The target is an Mth938-like domain-containing protein from Pseudomonadota: MDLSESVTKHPNIIKSAAADYCEFYHQIYRQSIIIPWDDAVESVKINDVSSLNTRLIKRLAKFNPEVILLATGERIVFPDTEILTPLIKNNIGFEVLDNQAAARTFNILMSEDRKVVCLMLIAD

The starting design is a 76-residue minibinder: MKKLSKKEREELAAIFDFADELIREAAKIKDNPEVAKAFLEKYKPIFEEIIKKVPDEDDSRRLAYRYKVFLDILQN

This is the structural model for those sequences.
Amino acid sequence: MDLSESVTKHPNIIKSAAADYCEFYHQIYRQSIIIPWDDAVESVKINDVSSLNTRLIKRLAKFNPEVILLATGERIVFPDTEILTPLIKNNIGFEVLDNQAAARTFNILMSEDRKVVCLMLIAD
Amino acid sequence: MKKLSKKEREELAAIFDFADELIREAAKIKDNPEVAKAFLEKYKPIFEEIIKKVPDEDDSRRLAYRYKVFLDILQN
């Protein structure tokens, strides 16, 4: 094999995730992150759903994704629907998952060449 | 990880696709009061019924969240 399967993977493919971390094949994050399909992973300072606001949602929408995954830690926690206004206007899908499910869903969507952004809330 | 048959996974996906289609259509028509009222009257009970058909608790909660979005769009 001229490349290991781990070397041919997109760097944003998630190896594992939990409430307190997200591990990629090349590094691990222990704080909340934005994971786009084709751009650098970015750290963010929020760690719970109550801190979400429309400004952050607009920041995610600026990637022009087909879908945004909100990963809320160990369990699904739904944000107030009011913050979704920018997504509705732009016809962007929105899904709420725990971190482990979000990691699996993100990787599946990546394998399908879908434009996905995941905001993963990680407790520090 | 839930172990659903291929047919069960396809049926679940179709339910979520339908819910998302209702939300998209609601967003298109929300500024026409007569159309919005008729759409809500038609699809509100249908949306409630599909939520009851989903056995998994987390999937049911995700669908119920979509229902709340649907109502918020049409009822302002």

The site combines target loops (I76, F78, P79, N91), a helical stretch (T81, L84, I88) and a strand carrying F94 and the acidic E95. The binder lays helix 3 across this largely hydrophobic surface, while helix 1 reaches its edge. Every structure and binding outcome here comes from computation, with nothing measured in a lab. Each variant is built on the baseline, meaning the best design up to that point.

## Variant 1: E8Q

Binder E8 sits in helix 1 and has no stable contact with the target. Here's what E8Q is predicted to do: it leaves affinity about the same. Q8 makes no stable contact either, so this charge probably matters little. The baseline keeps E8.

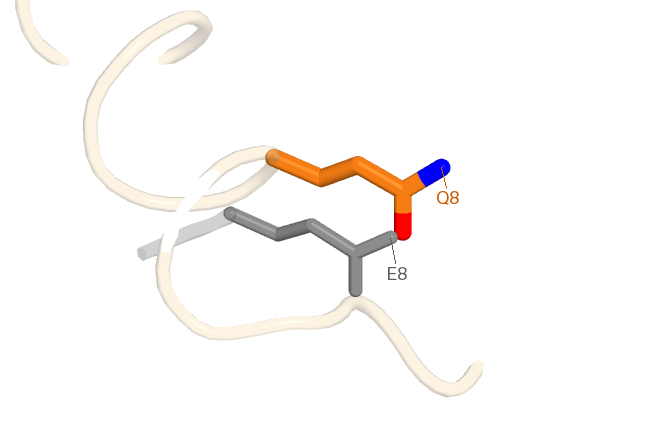
E8Q, with the old side chain in gray and the new in orange; target residues, blue in close-ups, are too distant to appear. Each close-up shows one of several predicted models, with close polar atoms joined by dashes; the text goes by what most predictions agree on, which may be fewer bonds.

## Variant 2: D20H

Binder D20, also in helix 1, likewise lacks a steady partner. Relative to the baseline, D20H makes a far poorer predicted binder. The variant cannot be placed reliably on the target, which the contacts do not explain. D20 stays.

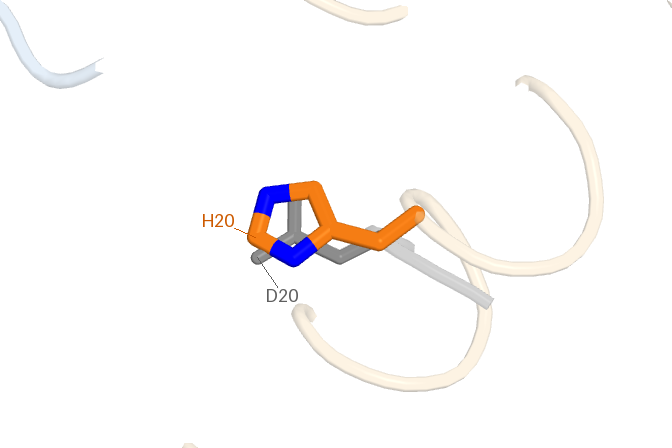
D20H, with no target residue near enough to draw.

## Variant 3: R62H+R66K

Both helix 3 arginines form salt bridges with target E95, and R62 also lies against target I76 and F78. Computationally, R62H+R66K binds much less favorably than the baseline. No dependable pose emerges. Histidine is shorter and mostly neutral, so weaker charge pairing is plausible, but the two edits cannot be separated here.

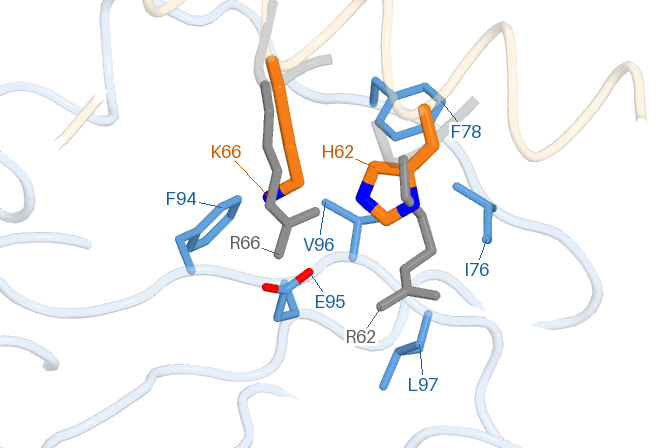
R62H+R66K beside target I76, F78 and F94 through L97.

## Variant 4: R62A

This edit trims only R62, the partner of target I76, F78 and E95. Its predicted effect is a sharp drop in affinity. A62 just grazes target F78, and binder D58 loses its contact with target I76. A methyl group apparently cannot replace arginine's reach and charge, even with R66 still present.

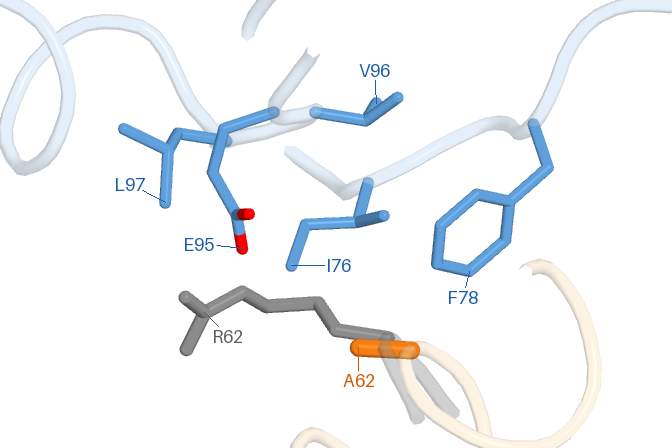
R62A near target I76, F78 and E95.

## Variant 5: R24K+Y65D

Binder R24 in helix 1 rests on target N91. Y65 in helix 3 nestles among target F78, P79, T81, L84 and F94, and hydrogen bonds to the P79 backbone. Against the baseline, R24K+Y65D is modelled as a much poorer binder, and its placement is uncertain. Putting a carboxylate in a greasy patch is the likely problem, although R24K may contribute.

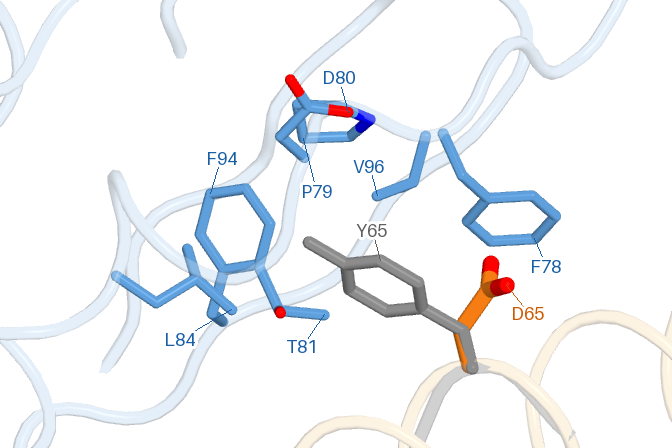
Y65D laid onto the earlier pose, among target F78, P79, L84 and F94.

## Variant 6: Y65A

Here Y65 alone changes, removing the ring and hydroxyl that meet the patch around target F78 and P79. In the calculations, Y65A binds far less favorably than the baseline. Again there is no reliable pose. Since alanine adds no charge, losing the tyrosine seems damaging enough by itself.

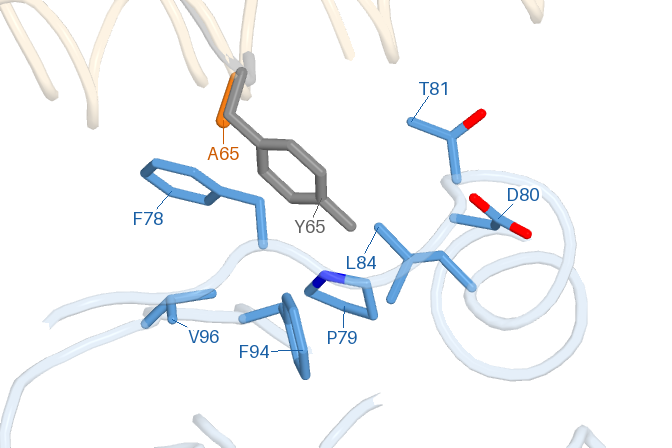
Y65A overlaid on the earlier pose, with target F78, P79, L84 and F94.

## Variant 7: I73L

Binder I73, near the end of helix 3, leans on target I88. Swapping it for leucine leaves predicted affinity roughly unchanged. L73 only brushes I88, and binder R62 loses contact with target I76, so these small packing changes appear tolerable. The baseline retains I73.

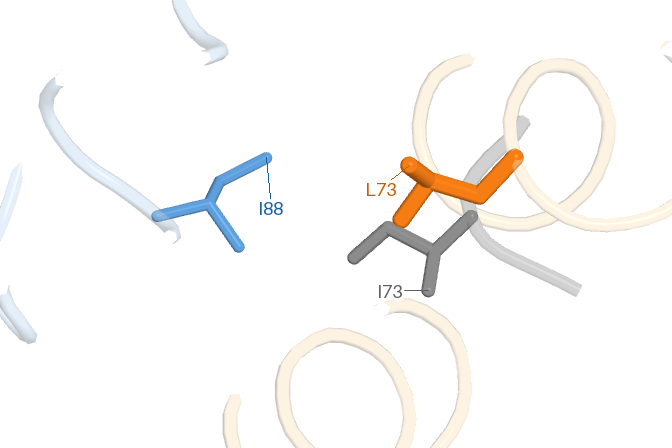
I73L next to target I88.

## Variant 8: R62V

R62V puts a branched hydrophobe where arginine meets target I76, F78 and E95. Compared with the baseline, the result is a far weaker predicted binder, with no trustworthy docking arrangement. Valine might suit the nonpolar neighbors, but it is probably too short and cannot form the salt bridge.

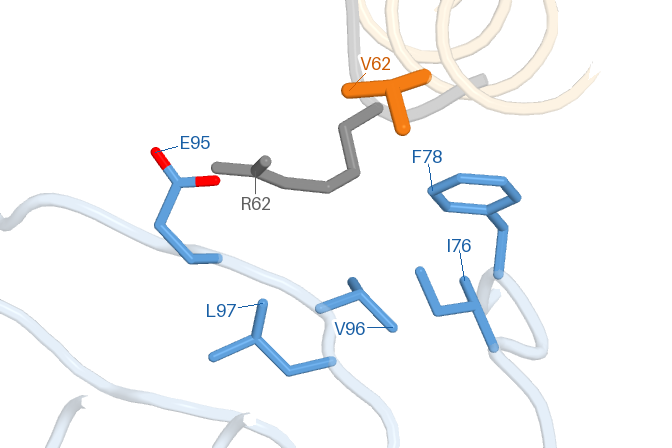
R62V with target I76, F78 and E95.

## Variant 9: Y65E

Y65E replaces the ring lying against target F78, L84 and F94 with a flexible acid. Computed binding is much less favorable than the baseline's, and the pose is unresolved. Together with the alanine and aspartate variants, this suggests the patch needs a large, mostly nonpolar side chain. The starting design remains the baseline.

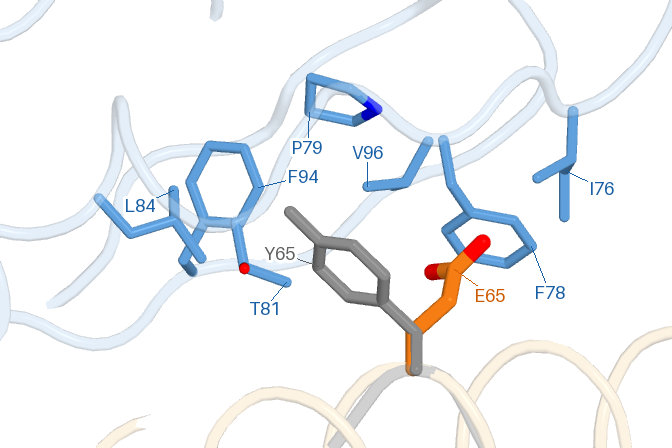
Y65E placed on the earlier pose, near target F78, P79, L84 and F94.

## Variant 10: A27Y

Binder A27 in helix 1 makes only glancing contact with target I88. Here's what A27Y does in the model: it raises affinity. Y27 lies against target I88 and K89, although binder R62 loses its contact with target I76. The ring likely spans a gap that alanine leaves open, covering the isoleucine and the nonpolar stem of the lysine. A27Y joins the baseline.

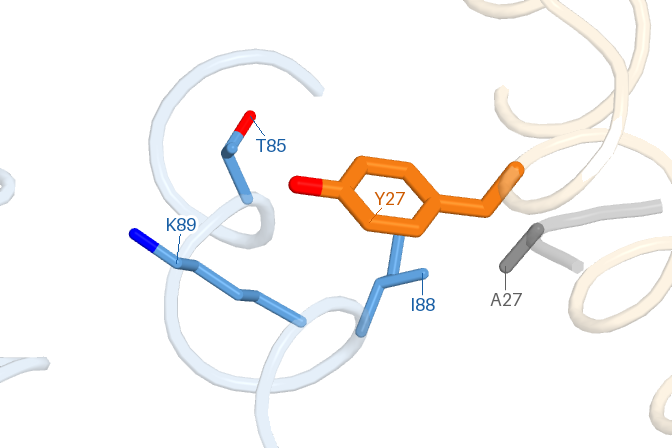
A27Y facing target T85, I88 and K89.

## Variant 11: D20H+Y65F

Binder D20 has no regular contact, while Y65 fills the hydrophobic patch and bonds to the target P79 backbone. Relative to the new baseline, D20H+Y65F is a much poorer predicted binder. H20 hydrogen bonds to target N91, and F65 keeps the ring contacts but loses the backbone bond. That loss may matter, but D20H was already damaging alone, so the hydroxyl's value remains uncertain.

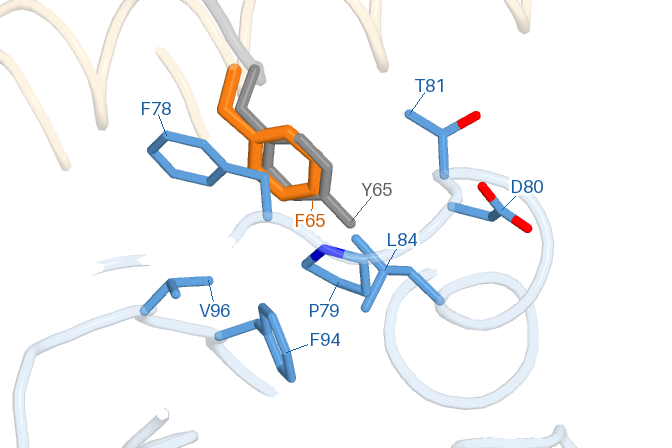
Y65F among target F78, P79, T81, L84 and F94.

## Variant 12: R24N+D58Y

Binder R24 now just skims target N91. D58 in helix 3 touches target I76 and sits near the like charge of target D98. Computationally, R24N+D58Y binds far less favorably than the baseline. The binder adopts a different pose, with N24 against target T8 and Y58 grazing target W37, D38 and D39. Any relief of charge repulsion seems outweighed by losing the original arrangement, and neither edit can be singled out.

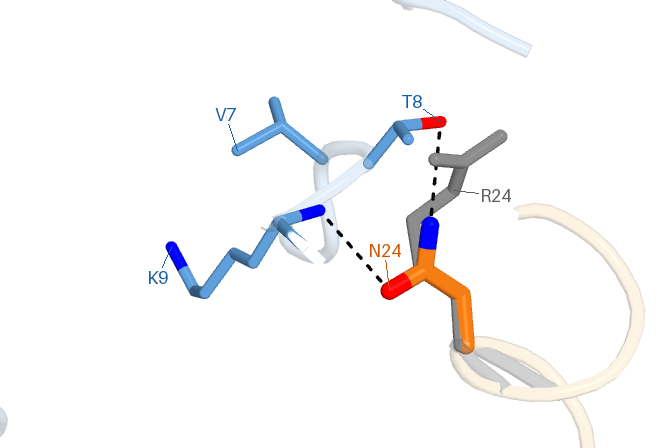
R24N near target V7, T8 and K9, with the old binder laid onto the new pose.

## Variant 13: R24Q

R24Q puts a neutral amide in place of the arginine that lightly touches target N91. The edit lowers predicted affinity greatly. The pose changes again, with Q24 bonding to the backbone of target T8 and resting on target K9. The faint original contact does not explain so large an effect. The baseline is unchanged.

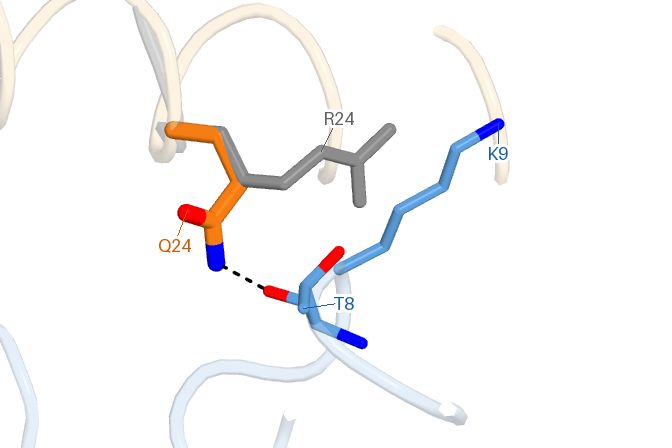
R24Q beside target T8 and K9, with the old binder superimposed on the new pose.

## Variant 14: M1V+Y27V

Binder M1 lies in a loop without a steady target partner, and Y27 covers target I88 and K89. Next to the baseline, M1V+Y27V makes a poorer predicted binder. V1 also has no partner, V27 scarcely reaches I88, and binder I23 loses its own contact with I88. The smaller side chain at 27 is the likelier cause, though it is not tested alone.

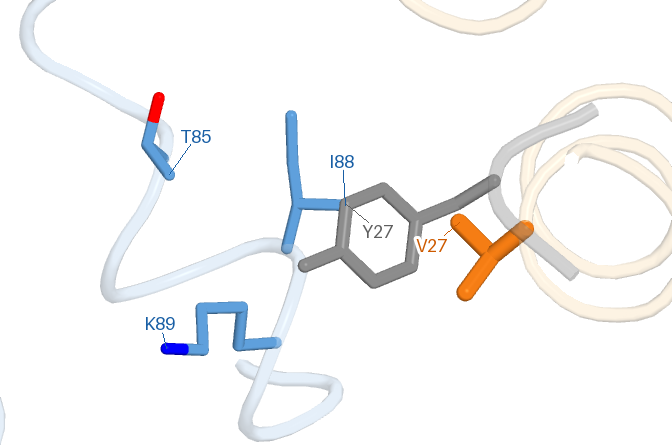
Y27V opposite target T85, I88 and K89.

## Variant 15: R62L+R66K

Both binder arginines pair with target E95, and R62 also contacts target F78. In the model, R62L+R66K binds much less favorably than the baseline. L62 sits against E95, while K66 touches target F94 and bonds to its backbone. Neither makes a salt bridge, which plausibly leaves the target's acid poorly compensated.

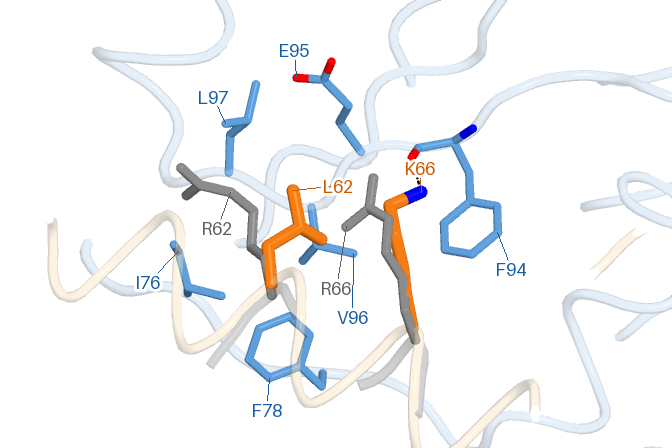
R62L+R66K around target F78, F94 and E95.

## Variant 16: R24S+R62F

These edits replace binder R24, at the fringe of target N91, and R62, which engages target F78 and E95. Together they cut predicted affinity steeply, and no convincing pose is found. Aromatic bulk may be no substitute for charge at 62, but the change at 24 could also be responsible.

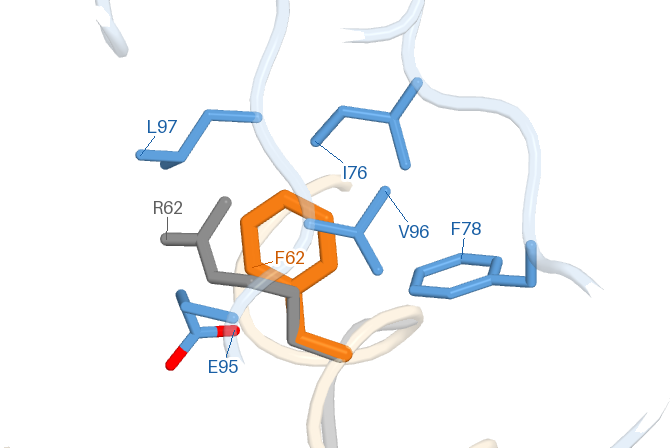
R62F laid onto the earlier pose, with target I76, F78 and E95.

## Variant 17: R24Q+R66K

Binder R24 brushes target N91, and R66 forms a salt bridge with target E95. Relative to the baseline, R24Q+R66K makes a better predicted binder. Q24 rests on N91 and hydrogen bonds to the backbone of target I88. K66 keeps the salt bridge and adds a bond to the target F94 backbone. Binder R62 gains packing against target I76 and L97 and loses it against E95, though their salt bridge persists. Binder D20 ends up near the like charge of E95.

R24Q alone fared badly on this same baseline, so R66K makes the difference when Q24 is present, perhaps by anchoring the original pose. R66K is never tested alone. Both edits are carried forward.

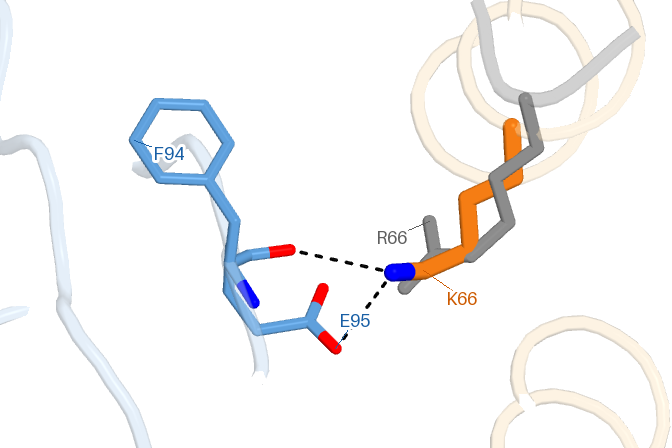
R66K alongside target F94 and E95.

## Variant 18: R62L+D72Q

Binder R62 now contacts target I76, F78 and L97, pairs with E95 and bonds to the V96 backbone. Binder D72 in helix 3 hydrogen bonds to target T81. Computationally, R62L+D72Q binds far less favorably than the baseline.

The pose shifts: L62 keeps only F78, and Q72 bonds to target T85 and touches I88. Binder Y27 leaves target K89 for N91 and I92, while binder I23 and Q24 lose their packing against target I88 and N91, respectively. Losing the arginine's network probably contributes, though D72Q is not isolated. Neither edit is kept.

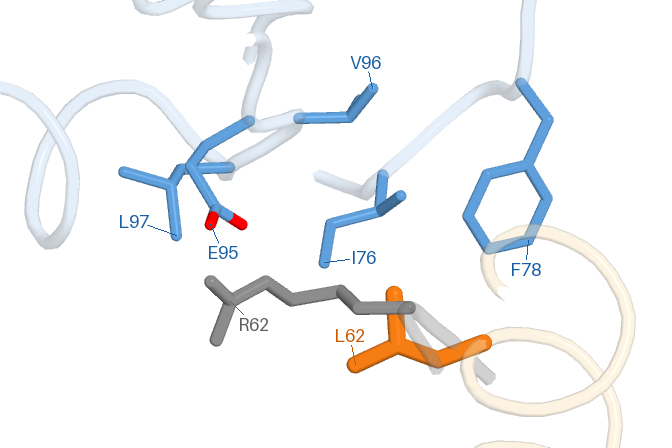
R62L beside target I76, F78, E95, V96 and L97.

## The resulting design and what the target wants

The best design overall carries R24Q+A27Y+R66K and is predicted to bind better than the start: MKKLSKKEREELAAIFDFADELIQEAYKIKDNPEVAKAFLEKYKPIFEEIIKKVPDEDDSRRLAYKYKVFLDILQN

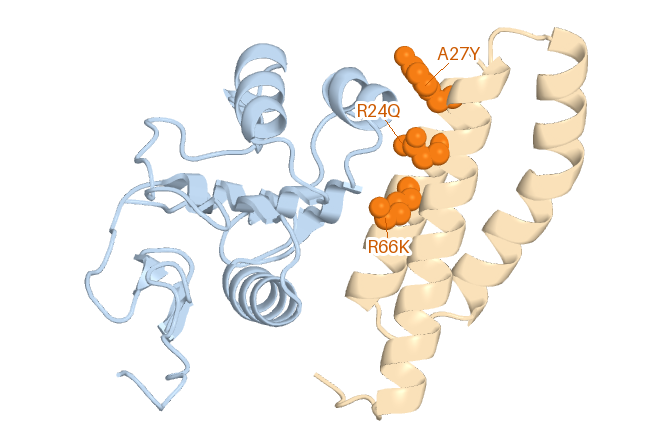
The final complex, with the target in pale blue, the binder in pale orange and the changed side chains as orange spheres.

The predictions favor two anchors on binder helix 3. One is tyrosine at 65, filling the patch formed by target F78, P79, L84 and F94. The other is arginine at 62, which combines a long nonpolar stem with a charge for target E95. On helix 1, they favor a large ring at 27, where tyrosine covers target I88 and K89. Glutamine at 24 and lysine at 66 are favored as a pair, each bonding to the target backbone.

Avoid small or acidic residues at binder position 65, uncharged replacements at 62, small side chains at 27, histidine at 20, and R24Q without R66K. The conservative swaps tried at binder positions 8 and 73 make little predicted difference.